Redesigning a minibinder for a TetR family regulator

The target is a TetR family transcriptional regulator C-terminal domain-containing protein from Methylophaga, possibly a single domain of it: MIVFLLNTQHSPITRIRHYLEAGLQRIEAGQCKRGCLIGTLGQELSSQNETFRSRLDAVFETWKQQFSRCLQAAIHDGELPDDADIGALAEFLLSGWQGAILRAKMQQNVAPIRAFIHLMFKHVLTNQTARIE

The starting design is a 93-residue minibinder: QSLKERFLEFVEVFERITGDEGKDLVEVYKEAVEQTDDEEKLRDLFIDFHFDSPIYFDPKDEEYQKFREASAKIAKDFDEEDAAEIDAFENLQ

Folding the sequences together gives this model.
Amino acid sequence: MIVFLLNTQHSPITRIRHYLEAGLQRIEAGQCKRGCLIGTLGQELSSQNETFRSRLDAVFETWKQQFSRCLQAAIHDGELPDDADIGALAEFLLSGWQGAILRAKMQQNVAPIRAFIHLMFKHVLTNQTARIE
Amino acid sequence: QSLKERFLEFVEVFERITGDEGKDLVEVYKEAVEQTDDEEKLRDLFIDFHFDSPIYFDPKDEEYQKFREASAKIAKDFDEEDAAEIDAFENLQ
């Protein structure tokens, strides 16, 4: 839910964390019965129509831009290194989130989402360790 | 009025409120809704719309009440857990 990314009462990285945690809570409350928009539409429609594929990509790009604004602010605030690749981070964040939701639906539990959130904030969206390995 | 017809009406309300910002999302959902008569898939699409939309609504916007009314028409046939989930999300706006 995008409102979490707009809450300036929290640091940019904390906004992203709250976004993902709210998504986890929603999926857990729905007993993992539902996936996400991209997974459902991509599987059913994206290979059939170039116009539909292009519109779906535009929706995905709008989403990616919302994360990118937070990631840019995170560099400005010192939560990410000055040389962080915002485009790659935003793409990985959005793609990894979608994959975690897909796997949670298959497994009927949120373990894949918890693992994604844990690794994302421990190793990827940090000013340290993930860049040194 | 069928679930499919109610969902298409909801998408039209969303299009009117969001204009160009919501245009691509609207067309994606119209296509997805038109491709199926399966009510379980339609319910899944509607729930996903509420949680995955990249578009923010100001809860003080006059048009937000029309959005809430259109959403309620769809949710009236949902089970209690799903209807409560949608209502909780709309209250975050």
């Amino acid at each position: 839910m995008i409102v979490f990314l707009l809450n300036t009462q929290h640091s940019p990285i904390t906004r992203i964390r709250h976004y993902l945690e709210a998504g986890l809570q929603r999926i857990e409350a729905g007993q993992c019965k539902r996936g996400c928009l991209i997974g459902t539409l991509g599987q059913e429609l994206s290979s059939q129509n170039e116009t539909f594929r292009s519109r779906l990509d535009a929706v995905f790009e709008t989403w990616k831009q919302q994360f990118s604004r937070c990631l840019q602010a995170a560099i400005h605030d010192g939560e990410l290194p000055d040389d962080a690749d915002i485009g790659a981070l935003a793409e990985f964040l959005l793609s990894g989130w979608q994959g975690a939701i897909l796997r949670a639906k298959m497994q009927q539990n949120v373990a894949p989402i918890r693992a994604f959130i844990h690794l994302m904030f421990k190793h990827v969206l940090t000013n340290q360790t993930a860049r040194i390995e | 009025q069928s679930l499919k017809e109610r969902f298409l009406e909801f998408v039209e309300v969303f299009e009117r409120i969001t204009g160009d910002e919501g245009k691509d999302l609207v067309e994606v959902y119209k296509e997805a809704v038109e491709q199926t008569d399966d009510e379980e898939k339609l319910r899944d699409l509607f729930i996903d719309f509420h949680f995955d939309s990249p578009i923010y609504f100001d809860p003080k916007d006059e048009e937000y009440q029309k959005f809430r009314e259109a959403s309620a028409k769809i949710a009236k046939d949902f089970d209690e857990e799903d209807a409560a989930e949608i209502d909780a999300f709309e209250n975050l706006q």

The site combines greasy surface with arginines. In the starting model, binder helix 2 lies against target F52, R55, L56 and V59. Helix 3 covers target L37 and W63, and acidic side chains on helices 3 and 5 pair with target R26 and R34.

All structures and binding outcomes here are computed predictions, and none has been measured. Each mutant is built on and compared with the reference, the best design so far. Substitutions are always in the binder, and target residues are labelled as such.

1. What does L45Q/D82S do? Prediction: it ties with the starting design by the score and is not kept. Q45 gains a contact with target L37 that leucine lacked, while S82 gives up a salt bridge to target R34. The gain and loss may cancel.

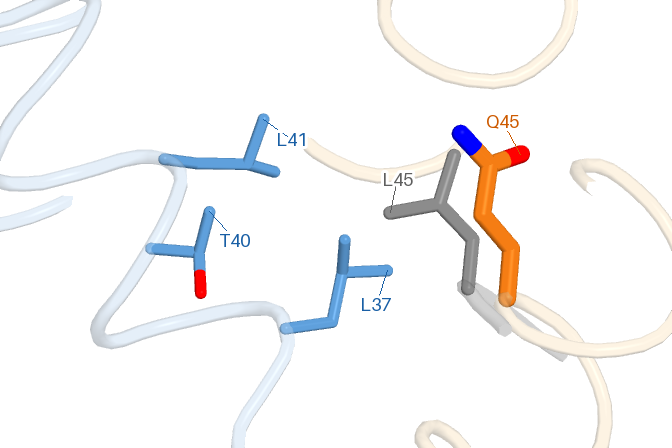
L45Q near target L37, T40 and L41, with the old side chain gray, the new one orange and target residues blue. Each close-up shows one of several predicted models, with close polar atoms joined by dashes; the discussion ignores those that don't recur across predictions.

2. How does D48E, a longer acid on helix 3, fare? Prediction: the score is about level, so the reference stays. The extra methylene trades a salt bridge with target R26 for packing against target R34 and G35 and a hydrogen bond to the latter's backbone, apparently an even exchange.

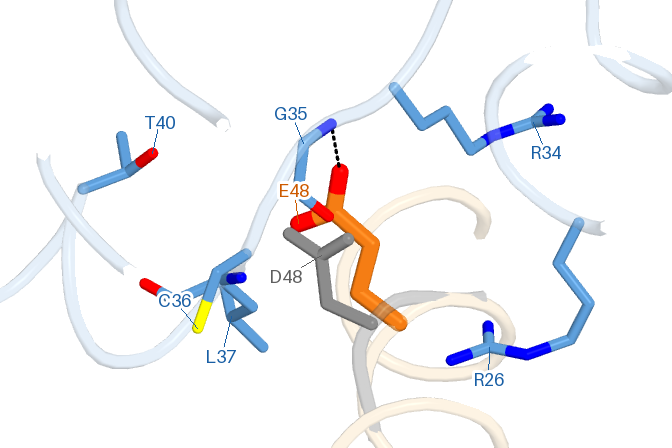
D48E among target R26, R34, G35 and L37.

3. What about E27K/E85Y? Prediction: this mutant is inferior by the score. In the reference, E27 rests against target R55 and E85 pairs with target R26. The mutant cannot be placed reliably, but removing two acids beside arginines plausibly spoils the charge match.

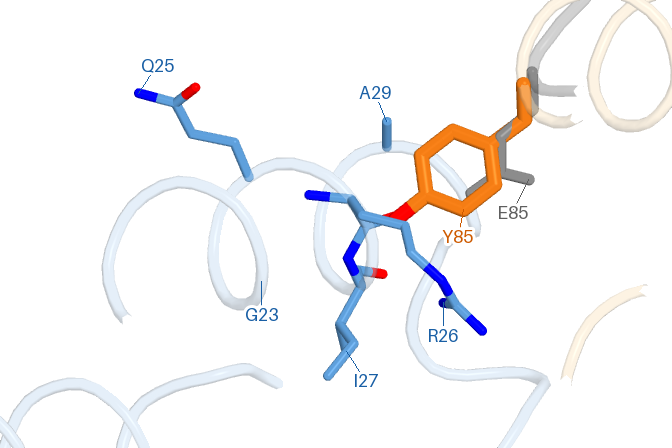
E85Y laid onto the reference pose, near target Q25, R26 and A29.

4. Does E27Q/E31V make a difference? Prediction: hardly any by the score, and it is set aside. Q27 still meets target R55 and V31 still meets target F52, though binder Y29 loses target L37. Neither of these helix 2 positions seems to require a charge.

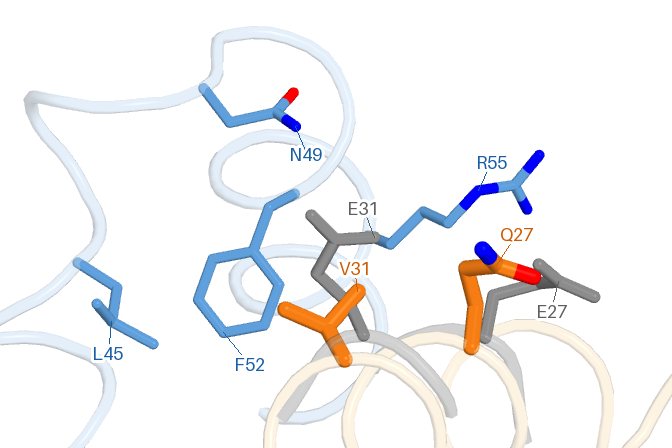
E27Q and E31V beside target L45, N49, F52 and R55.

5. What happens with D48E/I55V? Prediction: it is superior by the score and becomes the reference. E48 again leaves target R26 for target R34 and G35, now adding a hydrogen bond to target T40 and a salt bridge to target K105. Binder L25 and F51 also gain packing. Since D48E alone is neutral, I55V appears to matter, perhaps by letting the helix settle differently, although both isoleucine and valine only graze target I2.

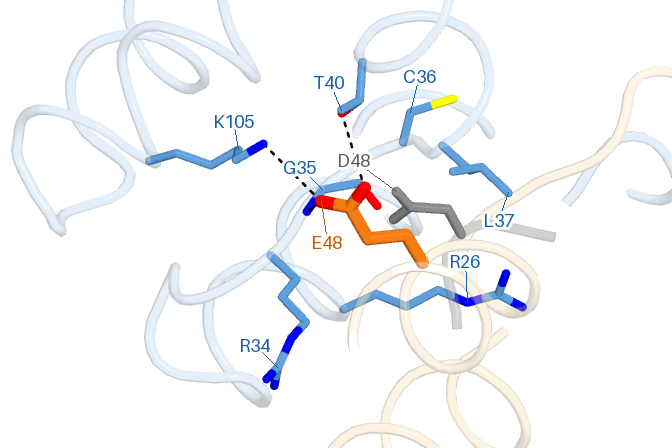
D48E with target R26, R34, G35, T40 and K105.

6. Where does E48K/P54A land? Prediction: it is far inferior by the score, with no dependable pose. Lysine puts a positive charge where E48 paired with target K105, and alanine removes the proline ring that lay against target T62 and W63. Either could be responsible.

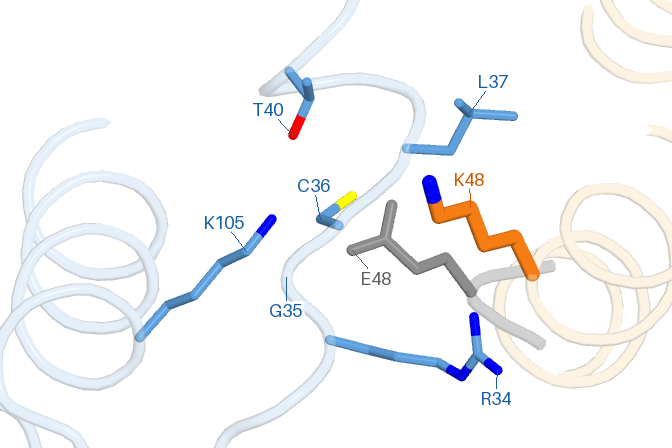
E48K near target R34, L37, T40 and K105.

7. How does E27D/L92M compare? Prediction: by the score, it is inferior. The shorter D27 still reaches target R55. L92 had packing and a backbone hydrogen bond with target R26, whereas M92 only brushes target F4, A22 and Q25. That loss is a possible cause, though neither substitution is tested alone.

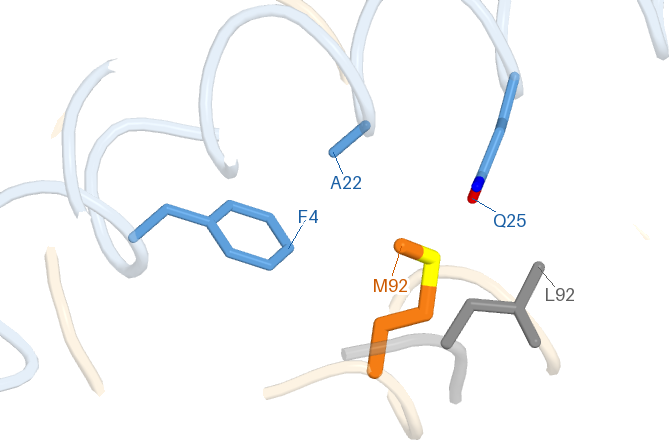
L92M near target F4, A22 and Q25, with the old binder laid onto the new pose.

8. What does L25R do on helix 2? Prediction: the mutant is inferior by the score. L25 sits against target I38 and V59, both hydrophobic. The arginine's placement is uncertain, but a long, charged side chain probably suits this greasy patch poorly.

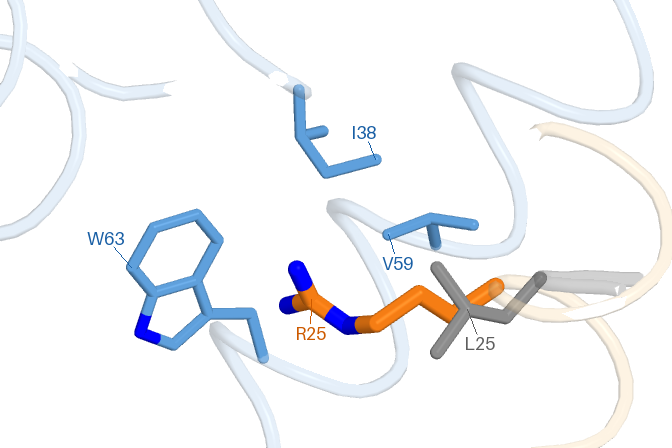
L25R beside target I38, V59 and W63.

9. And E48L/D52N? Prediction: it is inferior by a wide margin in the score. Leucine cannot make the hydrogen bonds or salt bridge of the E48 side chain. Asparagine neutralizes D52, which touched target M1 and W63 and hydrogen-bonded to target Y19. No trustworthy pose emerges, so a need for these acids remains an inference.

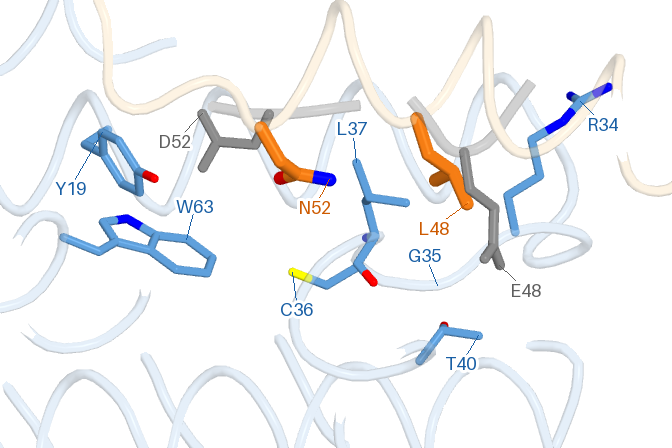
E48L and D52N among target Y19, R34, T40 and W63.

10. What follows from D24N/D44A? Prediction: the pair is inferior by the score. D24 lay against target A58, and D44 formed a salt bridge with target R34 that alanine cannot replace. The lost negative charge may be the reason, but the mutant's contacts are unresolved.

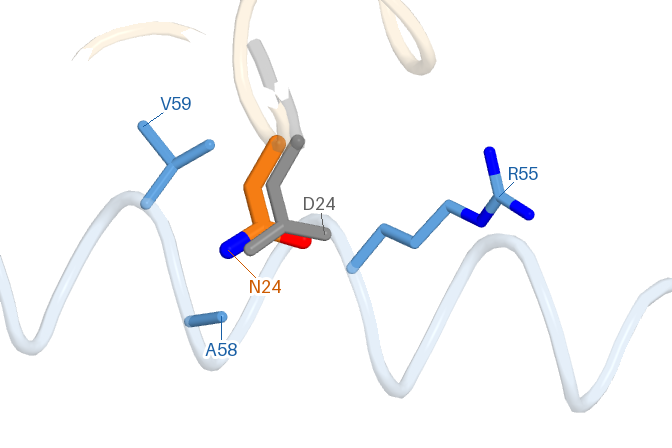
D24N near target R55, A58 and V59.

11. How does helix 3 take I47A/F51Q? Prediction: the result is inferior by the score. I47 leaned on target R34, and F51 spread across a patch including target M1, R26, I27, C36 and I101. Smaller or more polar side chains would likely cover less of this surface, though the new pose is uncertain.

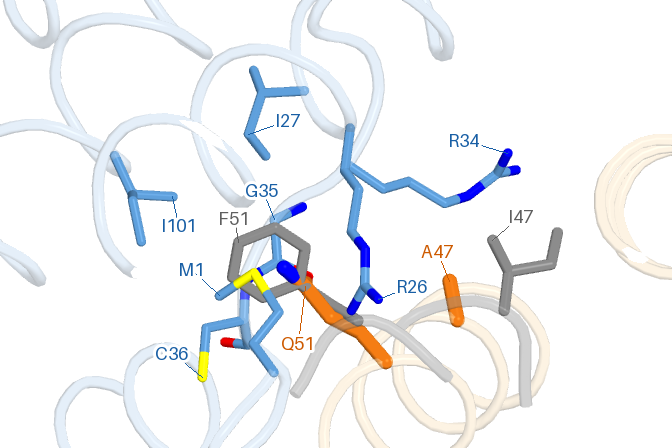
I47A and F51Q laid onto the reference pose, near target R26, I27, R34 and I101.

12. What is the effect of E85T? Prediction: it is inferior by the score. In this reference, E85 touches target G30 and forms a salt bridge with target R34. The mutant has no reliable placement, but short, neutral threonine cannot supply that ion pair, which probably accounts for the drop.

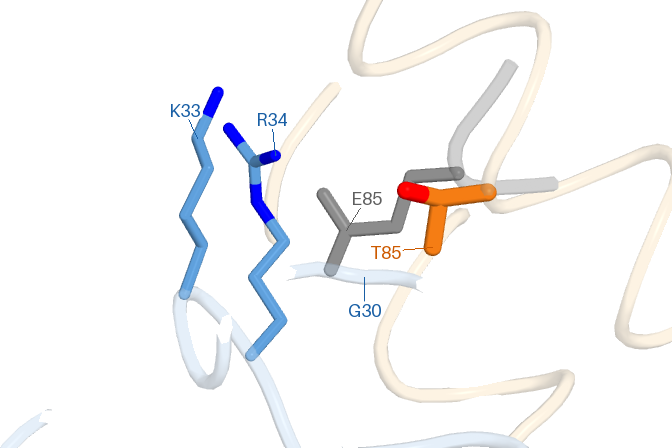
E85T laid onto the reference pose, beside target G30, K33 and R34.

13. What about L45K/P54L? Prediction: the score marks it as far inferior, and its pose is unsettled. L45 only skimmed target L37 and L41, while P54 met target T62 and W63 and made a backbone hydrogen bond to target Q66. Both mutants that replace P54 fall sharply, which suggests the proline matters, but each also introduces a lysine.

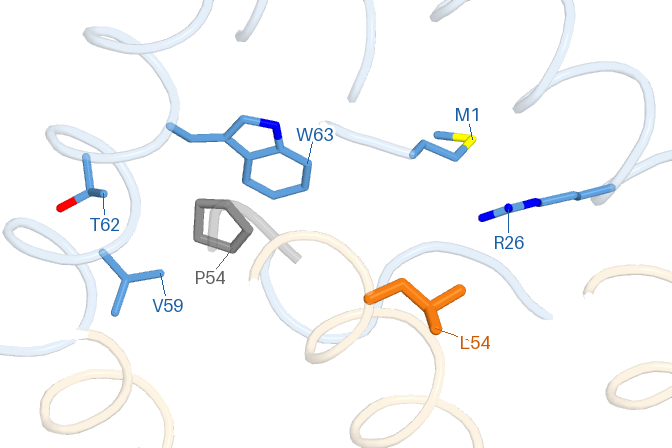
P54L laid onto the reference pose, near target V59, T62 and W63.

14. Does F49L change anything? Prediction: it is comparable by the score and is not carried forward. Leucine loses the ring's contact with target L37, and the binder shifts. V55 gains target M1 and W63, while other contacts go, including a salt bridge from binder K41 to target E44. These changes may offset each other.

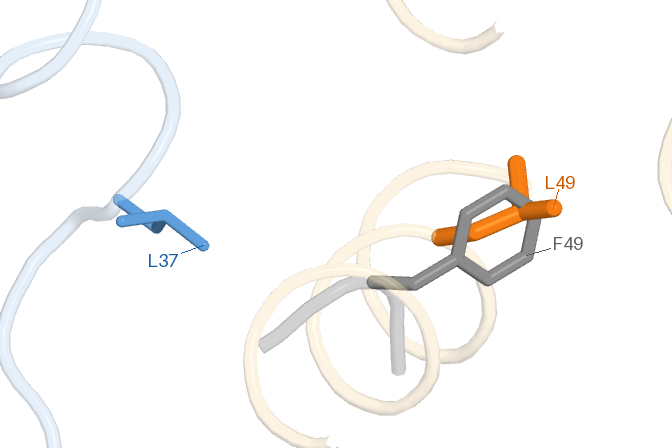
F49L next to target L37.

15. How does E81D fare on helix 5? Prediction: it is inferior by the score. E81 only just reached target K33, and D81 has no stable partner. Elsewhere, binder L25, K41 and F51 lose target I38, E44 and I27 respectively, so the cost may be indirect.

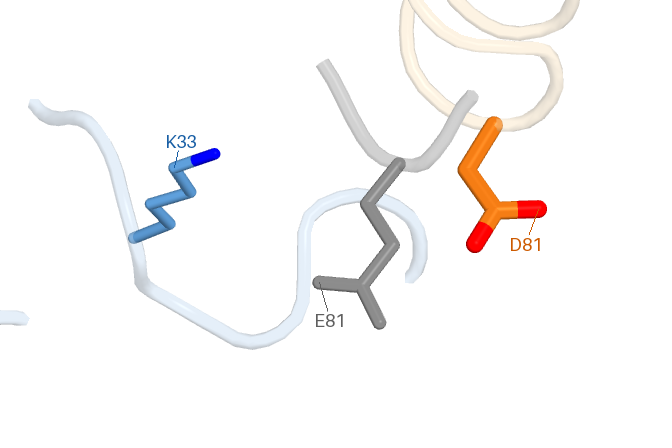
E81D next to target K33.

16. What comes of E31F/F89Y? Prediction: it is far superior by the score, and both substitutions join the reference. F31 keeps the contact with target F52 and adds target L45, a hydrophobic pair suited to an aromatic ring. Y89 stays against target R26 but lacks the earlier backbone hydrogen bond. The wider reach of F31, which valine lacked in mutant 4, is a plausible explanation, but the credit cannot be divided between the two substitutions.

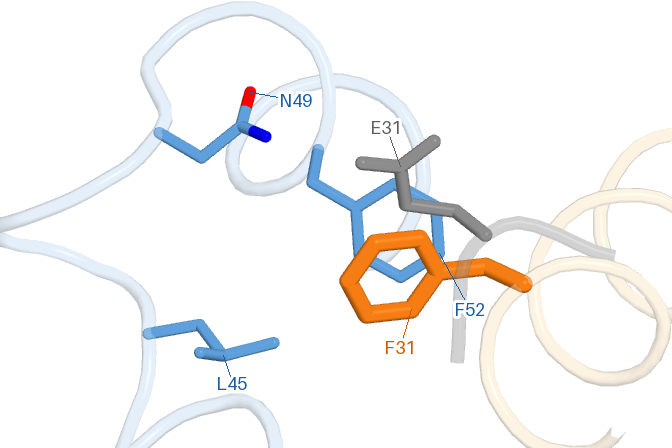
E31F beside target L45, N49 and F52.

17. What does G19S do in a binder loop? Prediction: this mutant is superior by the score and becomes the reference. Neither glycine nor serine holds a contact with the target, yet the pose shifts. Binder Y29 moves from target L37 to target I38, which binder L25 releases. E48 gains target C36 and switches its hydrogen bond from the backbone of target G35 to that of target L37. Serine may restrict the loop, but the contacts do not clearly explain the gain.

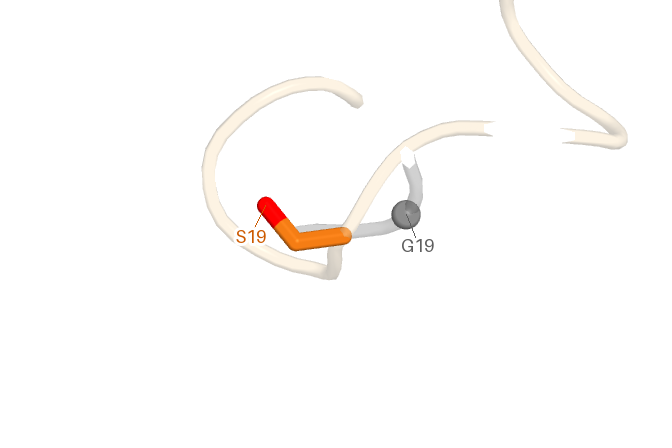
G19S, with no target residue close enough to be drawn.

18. How does L25Y/P59W turn out? Prediction: it is far inferior by the score. Y25 meets target L37 and I38 in place of target V59, and W59 loses the proline's contact with target V3. The binder shifts, with Y29, E48 and Y56 each losing packing, although F51 gains target I27. Extra bulk at position 25 or a reshaped loop could be to blame.

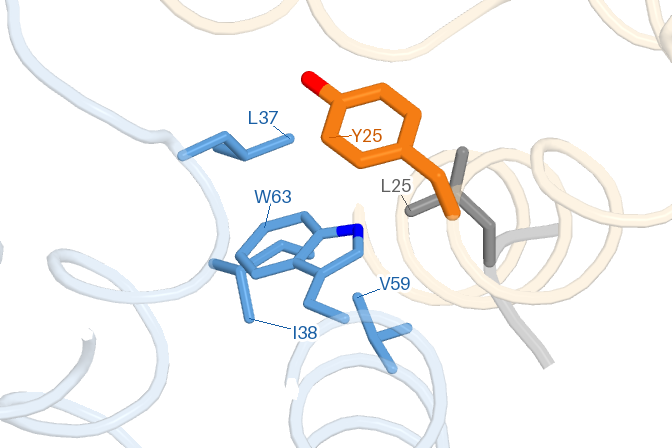
L25Y among target L37, I38, V59 and W63.

The best design overall is mutant 17, which carries G19S/E31F/D48E/I55V/F89Y. It is far superior to the start by the score, and its interface is predicted with confidence.

Final sequence: QSLKERFLEFVEVFERITSDEGKDLVEVYKFAVEQTDDEEKLRDLFIEFHFDSPVYFDPKDEEYQKFREASAKIAKDFDEEDAAEIDAYENLQ

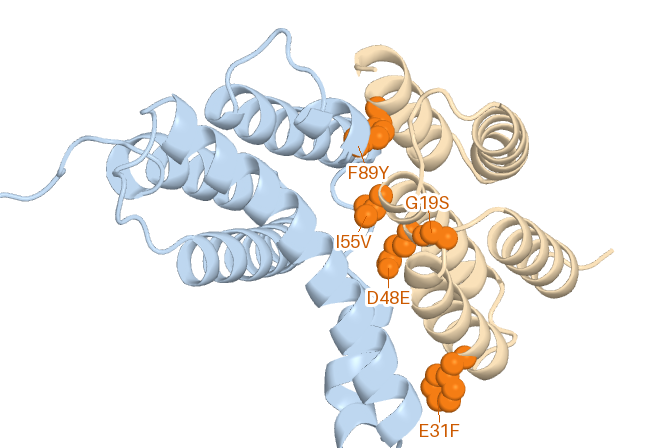
The whole final complex, with the target pale blue, the binder pale orange and side chains that differ from the start as orange spheres.

What does this target want from a binder? Along helix 2, the predictions favor hydrophobic side chains: leucine at 25 against target V59, valine at 28 against target I38, F52 and L56, and an aromatic ring at 31 over target L45 and F52. That ring is favored together with Y89, which in the final model touches target F4 and R26 and hydrogen-bonds to the backbone of target M1.

On helix 3, they favor glutamate at 48, reaching the target loop around R34 and the backbone of target L37, combined with valine at 55 against target M1 and W63. Binder I47, F51, D52 and P54 look worth keeping, although the evidence comes from paired substitutions. Acids at binder 44, 82 and 85 complement the basic patch of target R26, K33 and R34, with E85 best supported and D82 apparently replaceable. Glutamate at 81 and serine at 19 are also preferred, perhaps for how they seat the binder.

The predictions argue against charge or extra bulk at position 25, lysine or leucine at 48, and removing the acid at 85. Proline replacements also call for caution, since every mutant containing one is far inferior by the score.